Engineer: The target is an SCP2 domain-containing protein from a Gammaproteobacteria bacterium, with this sequence: MDGKQVNKMADQRQAGTSYQLAQEIFVQGLAGDPANREFMGRHNRTIQFEIEGEPPFIVEVRDGRVAMREGVLADPDLGVKANPDVFRQVFRGLMSPGEAWMDDKWWVGGAFSDYVGTSWMMRLIKAGIRSRMQQIW

The starting design is a 69-residue minibinder: SKKKKMKEVIINVPIYVGENGALDDEGEQYKDIKVEFEEDISNDEFFEKIKEKYREKYEEVKKEREENQ

Here is the predicted structure of the unmutated complex.
């Protein structure tokens, strides 16, 4: 059966949006774990997420803290475009961000001057997932 | 500028090959990728070149992992 349909229903049942999953990973996981504080403090960056069929949202890492809001920035440092199923697979740790990118399952881009930001974002996502799993395990 | 310069950057990227995704796994490695580009490259082309080099390195790591099993 189509795993995309099951994942979409699960996201909606959990108060169901990619925004809420990102909030779980970045705010509860990443920012909620002191082990990530030094890494989070190294760079100030914004990530624009555009998820098909859902309101776009922004994740801002600044001075070791994370803030999120719905909306669109004109000049984010990085951007991600995905469907909800791919987003969920990545943010639940079922598919690495790099695999999603190189297999063209999601789009990643950003400012030219911040070309190392893709590596940073992959690390950020993985750190958040790892910390969140340790919290609920 | 009338003269186009080739530029080069090295980016250290996380490469993970395996079924566990982003969960704790010995399969995660950090590898350098070298990206060459013309100085006036567009953002979209630049990120595509990074992706190409990422893919090349990913396949290299995957092949090494299969050979060591």
């Amino acid at each position: 059966m189509d795993g995309k349909q099951v994942n979409k229903m699960a996201d909606q049942r959990q108060a169901g949006t990619s925004y809420q999953l990102a909030q779980e990973i970045f705010v509860q996981g990443l920012a909620g774990d002191p082990a990530n504080r030094e890494f989070m403090g190294r760079h100030n960056r914004t990530i624009q997420f555009e998820i098909e069929g859902e309101p776009p949202f922004i994740v801002e890492v600044r001075d070791g803290r994370v803030a999120m809001r719905e909306g669109v920035l004109a000049d984010p440092d990085l951007g991600v475009k995905a469907n909800p199923d791919v987003f969920r697979q990545v943010f639940r740790g079922l598919m690495s961000p790099g695999e999603a990118w190189m297999d063209d399952k999601w789009w990643v881009g950003g400012a030219f001057s911040d070309y190392v930001g893709t590596s940073w974002m992959m690390r950020l996502i993985k750190a958040g997932i790892r910390s969140r799993m340790q919290q609920i395990w | 500028s009338k003269k186009k310069k080739m530029k080069e950057v090295i980016i250290n990227v996380p490469i993970y090959v395996g079924e566990n995704g982003a969960l704790d796994d010995e399969g995660e490695q950090y590898k350098d990728i070298k990206v060459e580009f013309e100085e006036d490259i567009s953002n979209d082309e630049f990120f595509e070149k990074i992706k190409e080099k990422y893919r090349e390195k990913y396949e290299e790591v995957k092949k090494e992992r299969e050979e060591n099993q």

How does it sit on the target?

Analyst: All structures and binding effects here are computed, not measured. The binder's helix lays Phe46, Phe47, Ile50 and Tyr54 across a largely hydrophobic surface that includes target Trp101, Met102, Phe112 and Tyr115. Binder Lys51 and Arg55 form salt bridges with target Asp104. The first strand runs past target Tyr115, Val116, Ser119 and Met122, while Glu28 on the second pairs with target Lys126. This design is our initial reference, and every replacement is in the binder.

Engineer: Would a variant with Tyr16 to Ser and Glu28 to Pro be preferred over the reference?

Analyst: No, the reference is predicted to bind better. Tyr16, on the first strand, only grazes the target, and Ser16 gains a hydrogen bond to target Lys126. However, Pro28 loses the salt bridge to that lysine and may disturb its own strand. Either replacement could be responsible.

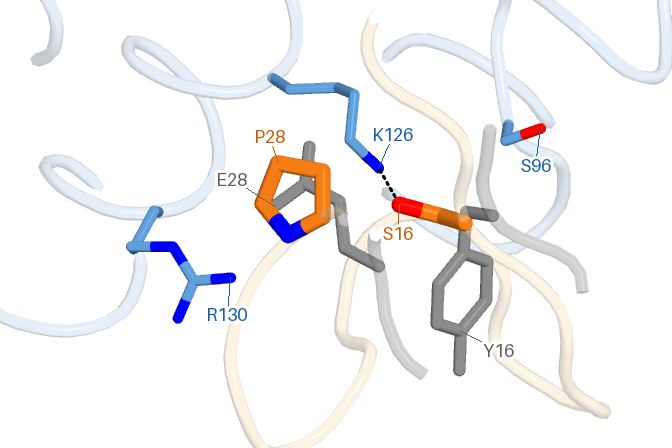
Tyr16 to Ser and Glu28 to Pro, with old side chains gray, new ones orange, and target Ser96, Lys126 and Arg130 blue. These views use one predicted model apiece and draw its polar contacts as dashes; some don't hold up in repeat predictions, and the text doesn't count them.

Engineer: Is Arg55 to Gln expected to enhance or reduce affinity?

Analyst: It is expected to reduce it greatly. Arg55 rests against target Met102, hydrogen-bonds to its backbone and pairs with Asp104. The variant has no reliable bound arrangement, plausibly because the shorter, neutral glutamine cannot supply that combination.

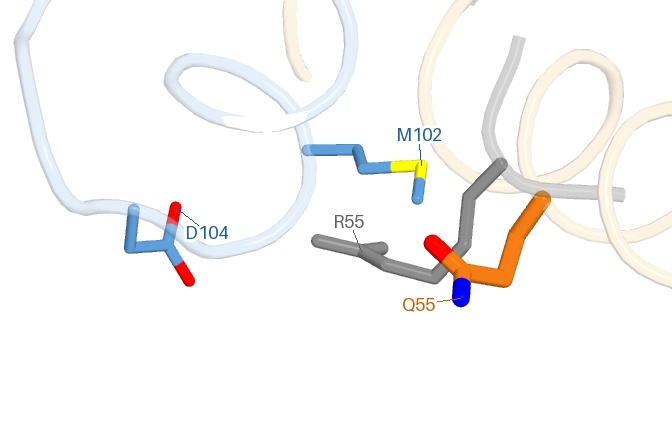
Arg55 to Gln, laid onto the earlier design's pose, beside target Met102 and Asp104.

Engineer: Does Phe46 to Gly keep, gain or lose binding?

Analyst: A gain is predicted, making this the reference. Phe46 lies against target Phe112 and Tyr115, whereas glycine only brushes Phe112. Binder Ala22 loses contact with target Lys126, but binder Phe47 now reaches target Leu78, Trp101 and Ala111. Removing one ring may let its neighbor settle deeper.

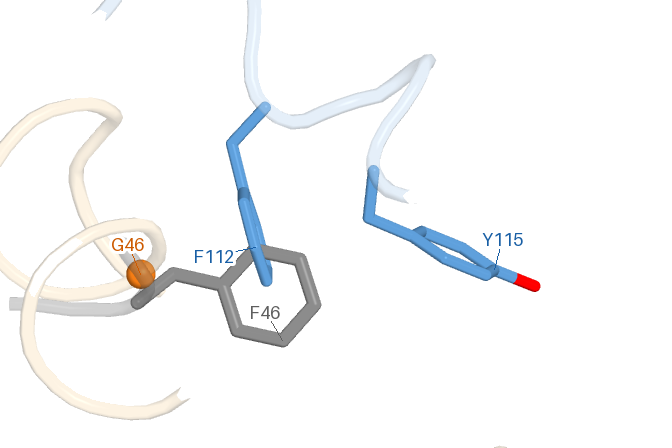
Phe46 to Gly, with target Phe112 and Tyr115.

Engineer: Would Lys51 to Glu with Arg55 to Asn engage the target better?

Analyst: No, the reference is predicted to bind far better, and the variant cannot be placed with confidence. Both positive partners of target Asp104 disappear, and Glu51 would probably bring a repelling charge toward it.

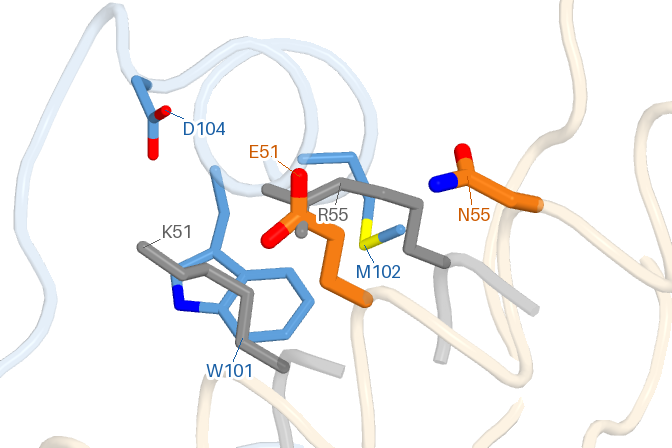
Lys51 to Glu and Arg55 to Asn, with target Trp101, Met102 and Asp104.

Engineer: Should Tyr54 to Thr raise or lower affinity?

Analyst: It is expected to lower it. The tyrosine spans target Gly98, Trp101, Met102 and Met122, while threonine retains only Met102. The small side chain seems unable to cover this patch from the helix.

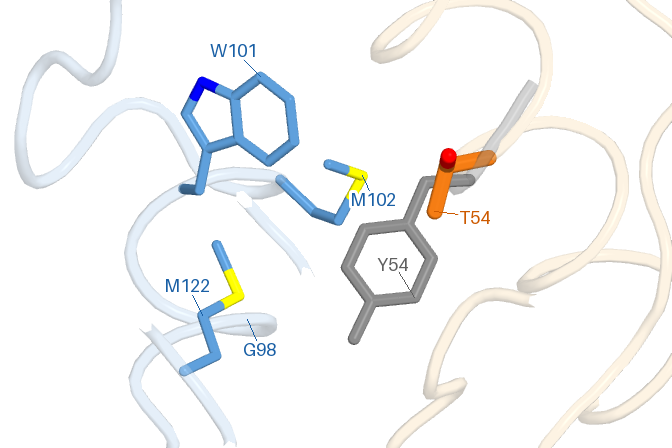
Tyr54 to Thr, with target Gly98, Trp101, Met102 and Met122.

Engineer: Is binding kept, gained or lost with Val13 to Lys?

Analyst: Some is predicted to be lost. Val13, on the first strand, hardly meets target Ser119. Lysine reaches target Val116, but the binder shifts, losing the backbone hydrogen bond from its Asn12 to Ser119 and packing against target Met122 and Arg123. Those losses appear to outweigh the new contact.

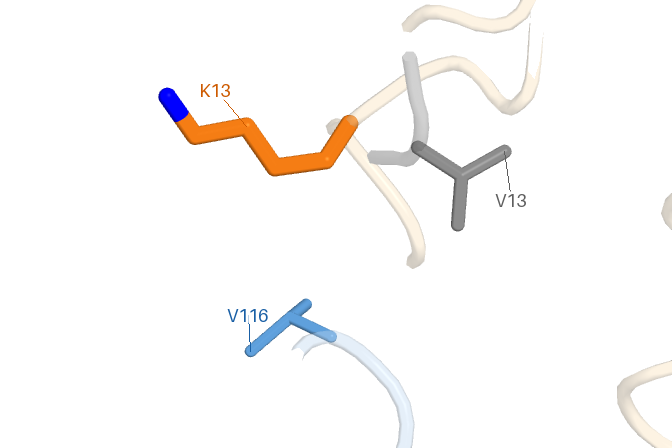
Val13 to Lys near target Val116, with the old binder laid onto the new pose.

Engineer: Would Lys7 to Glu be preferred over the reference?

Analyst: No, modelled binding is much weaker, with no dependable pose. Lys7, also on the first strand, only skims target Tyr115, so its contacts do not explain the effect of reversing its charge.

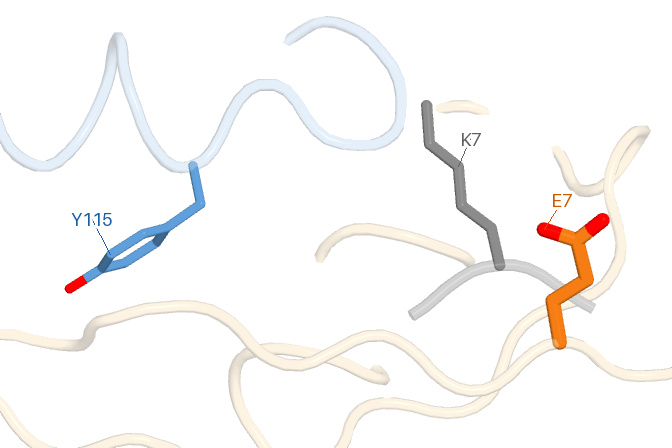
Lys7 to Glu, with target Tyr115.

Engineer: Are Gly46 to Met and Ile50 to Tyr together affinity-enhancing or affinity-reducing?

Analyst: They are expected to be strongly reducing. In the reference, Gly46 leaves room near target Phe112, and Ile50 fits against target Trp101, Phe112 and Tyr115. No convincing complex emerges with both enlarged. Crowding is plausible, though it cannot be assigned to either replacement.

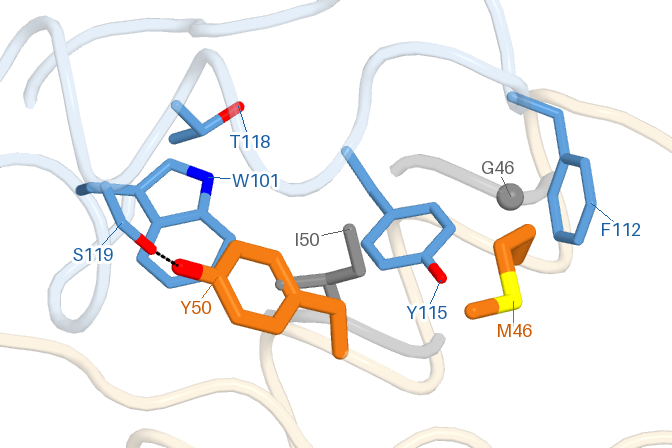
Gly46 to Met and Ile50 to Tyr, with target Trp101, Phe112 and Tyr115.

Engineer: Does the Lys51 to Phe variant keep, gain or lose binding?

Analyst: It loses some predicted binding. Phenylalanine preserves the packing against target Trp101 and Met102 but cannot form the salt bridge with Asp104, which suggests that the charge matters.

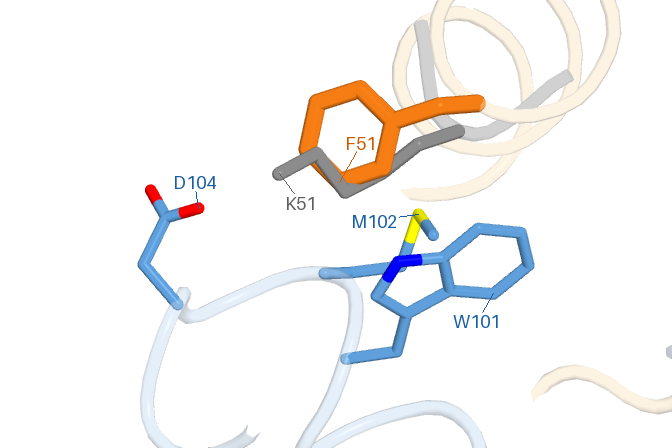
Lys51 to Phe, with target Trp101, Met102 and Asp104.

Engineer: Would Lys51 to Met be favored over the reference?

Analyst: No, the reference is predicted to bind far better. Methionine resembles lysine in shape but keeps only the contact with target Trp101. Losing Met102 as well as Asp104 may explain why the drop is larger than with phenylalanine, despite new contacts between binder Ala22 and target Gly93.

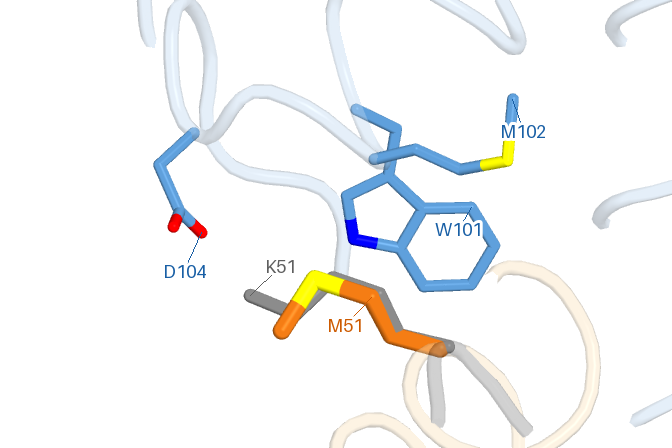
Lys51 to Met, with target Trp101, Met102 and Asp104.

Engineer: Is Lys7 to Tyr expected to enhance or reduce affinity?

Analyst: A large reduction is expected, and the binder's placement becomes uncertain. Both glutamate and tyrosine remove a positive charge here, which might matter, but the faint contact with target Tyr115 offers no explanation.

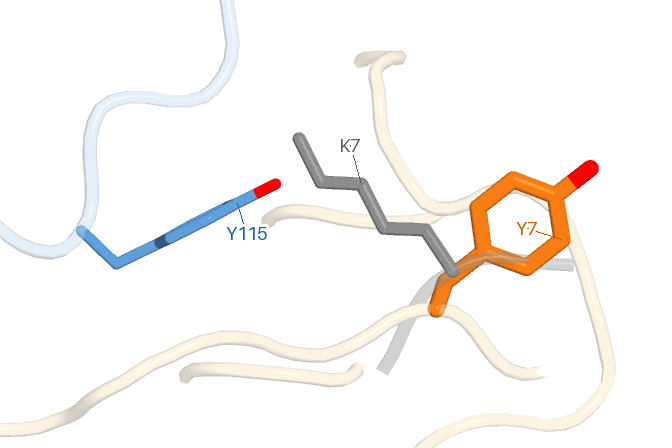
Lys7 to Tyr, with target Tyr115.

Engineer: With Val9 to Ile and Ala22 to Phe, is binding kept, gained or lost?

Analyst: A gain is predicted, and both replacements enter the reference. Ile9 lies against target Tyr115, as valine does. Ala22, in a loop, has no stable contact at this stage, whereas Phe22 covers target Gly93, Ser96, Pro97 and Lys126 and makes a backbone hydrogen bond to that lysine. The contacts point toward Phe22, but this variant does not separate the two.

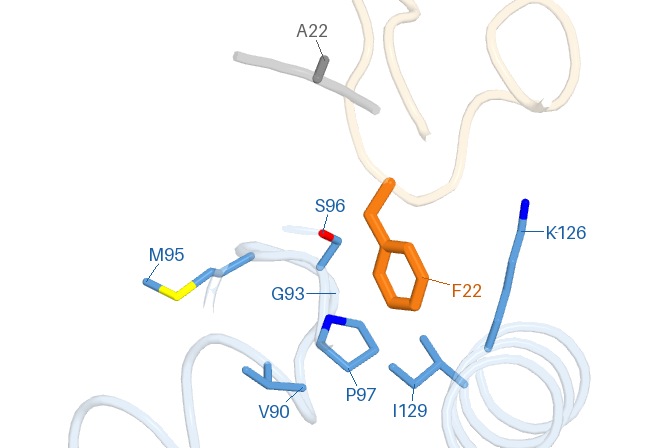
Ala22 to Phe near target Gly93, Ser96, Pro97 and Lys126, with the old binder laid onto the new pose.

Engineer: Would Asn12 to Ser with Tyr16 to Lys be preferred?

Analyst: No, the reference has better computed binding. Ser12 lacks the hydrogen bonds that Asn12 makes to target Ser119 and Arg123. Lys16 gives up the tyrosine's packing against target Ser96 and Lys126. The binder also shifts, bringing its Glu48 near the like-charged target Asp104. Any of these changes could contribute.

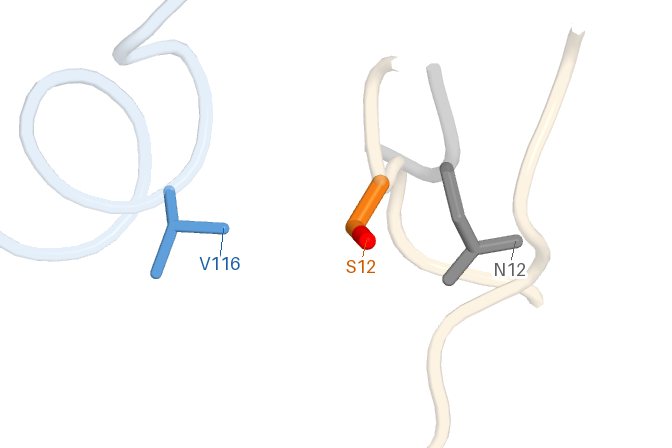
Asn12 to Ser near target Val116, with the old binder laid onto the new pose.

Engineer: Do Ile11 to Met and Phe22 to Leu enhance or reduce affinity?

Analyst: They are expected to do neither, so the reference stays. Position 11 trades target Tyr115 for Val116. Leu22 covers the same patch as phenylalanine, with a backbone hydrogen bond to target Gly93 instead of Lys126, so an aromatic ring may be optional there. Some contacts go elsewhere, including the salt bridge from binder Arg55 to target Asp104, and gains and losses may cancel.

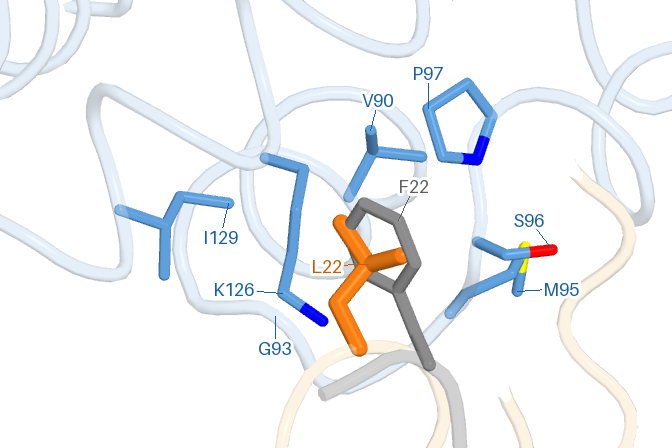
Phe22 to Leu, with target Gly93, Ser96, Pro97 and Lys126.

Engineer: Does Phe47 to Trp keep, gain or lose binding?

Analyst: It is predicted to lose some. Phe47 nestles among target Leu78, Trp101, Thr118 and the stretch from Gly109 to Phe112. Tryptophan adds contact with target Tyr115 and a hydrogen bond to the Gly110 backbone, but gives up packing against Gly110 and Ala111. The site seems to fit the smaller ring better.

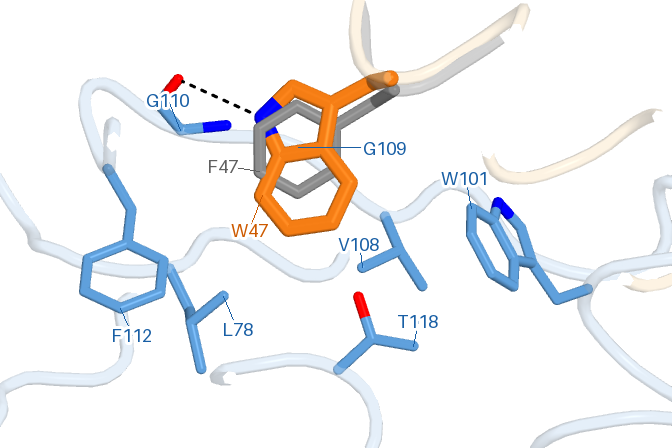
Phe47 to Trp, with target Leu78, Trp101, Gly110, Phe112 and Thr118.

Engineer: Would Phe22 to Gln engage the target better than the reference?

Analyst: No, its predicted binding is far weaker. Glutamine merely brushes target Gly93, abandoning Ser96, Pro97 and Lys126, and binder Glu28 loses its salt bridge to that lysine. This single replacement supports a need for hydrophobic bulk at position 22.

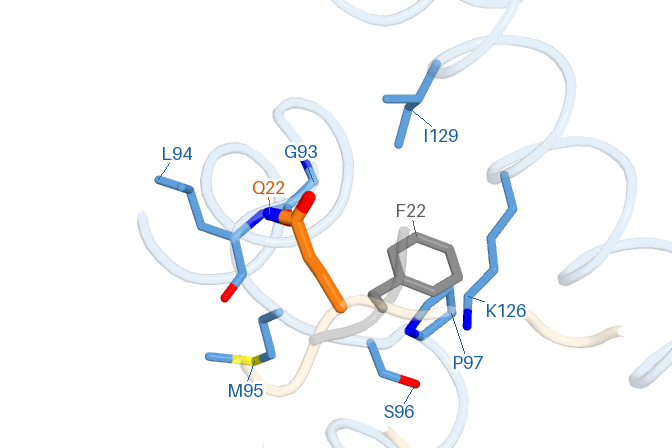
Phe22 to Gln, with target Gly93, Ser96, Pro97 and Lys126.

Engineer: Is Tyr16 to Trp affinity-enhancing or affinity-reducing?

Analyst: It is expected to be enhancing, and the variant becomes the reference. Tryptophan keeps the contacts with target Ser96 and Lys126 and extends to Pro97 and Met122. Its broader ring probably covers more nonpolar surface, outweighing the contacts that binder Phe47 and Tyr54 lose with target Trp101.

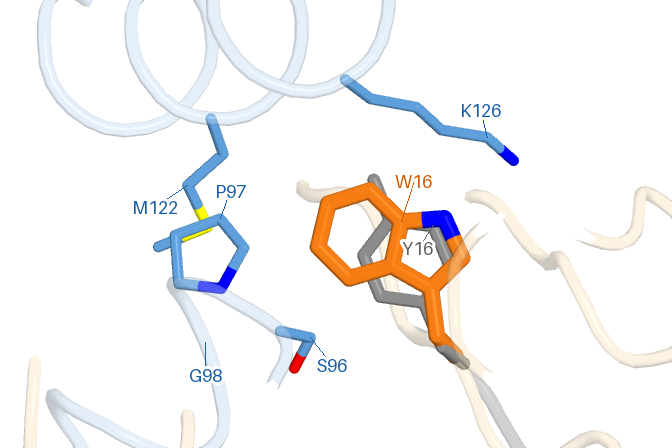
Tyr16 to Trp, with target Ser96, Pro97, Met122 and Lys126.

Engineer: Is binding kept, gained or lost with Ile11 to Val?

Analyst: It is predicted to stay about the same, so the reference retains Ile11. Isoleucine touches target Tyr115 and Val116, while the shorter valine reaches only Tyr115. The Val116 contact apparently adds little.

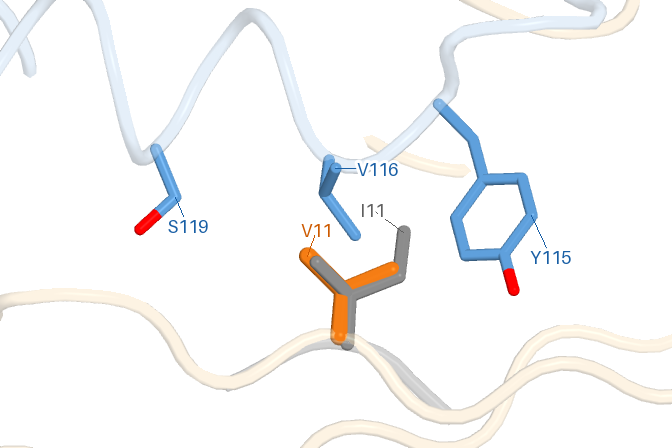
Ile11 to Val, with target Tyr115, Val116 and Ser119.

Engineer: Which design is best overall?

Analyst: The one carrying Val9 to Ile, Tyr16 to Trp, Ala22 to Phe and Phe46 to Gly. It is predicted to bind far better than the start, with a confidently modelled interface. Its sequence is: SKKKKMKEIIINVPIWVGENGFLDDEGEQYKDIKVEFEEDISNDEGFEKIKEKYREKYEEVKKEREENQ

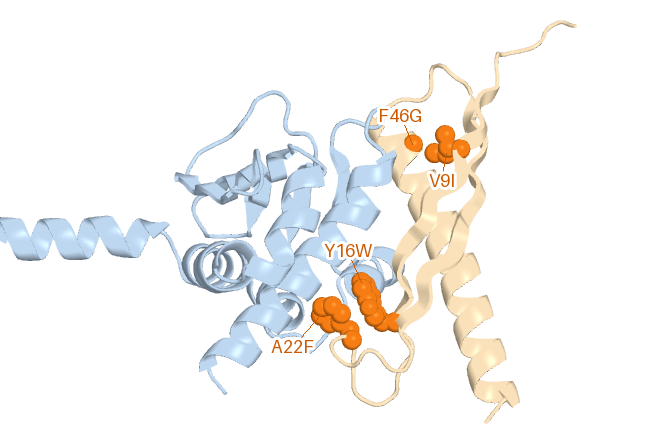
The final complex, with the target pale blue, the binder pale orange and side chains that differ from the start as orange spheres.

Engineer: What does this target want from a binder?

Analyst: On the binder's helix, the predictions favor Phe47 seated between target Leu78 and Phe112, with tiny Gly46 beside it, Ile50 close by, and a broad ring at 54 over target Met102 and Met122. They also favor positive Lys51 and Arg55, which combine packing against target Met102 with salt bridges to Asp104.

Around target Pro97 and Lys126, they favor a large aromatic residue at binder position 16 and a hydrophobic one at 22. Along the first strand, aliphatic residues at 9 and 11 suit target Tyr115, with some latitude at 11. Binder Asn12 and Glu28 look worth keeping, though each is replaced only alongside another residue, and Lys7 is favored for unclear reasons.

The predictions argue against removing the positive charge at binder positions 7, 51 or 55, shrinking Tyr54, placing lysine at 13 or glutamine at 22, enlarging Phe47, or adding bulk at 46 and 50 together.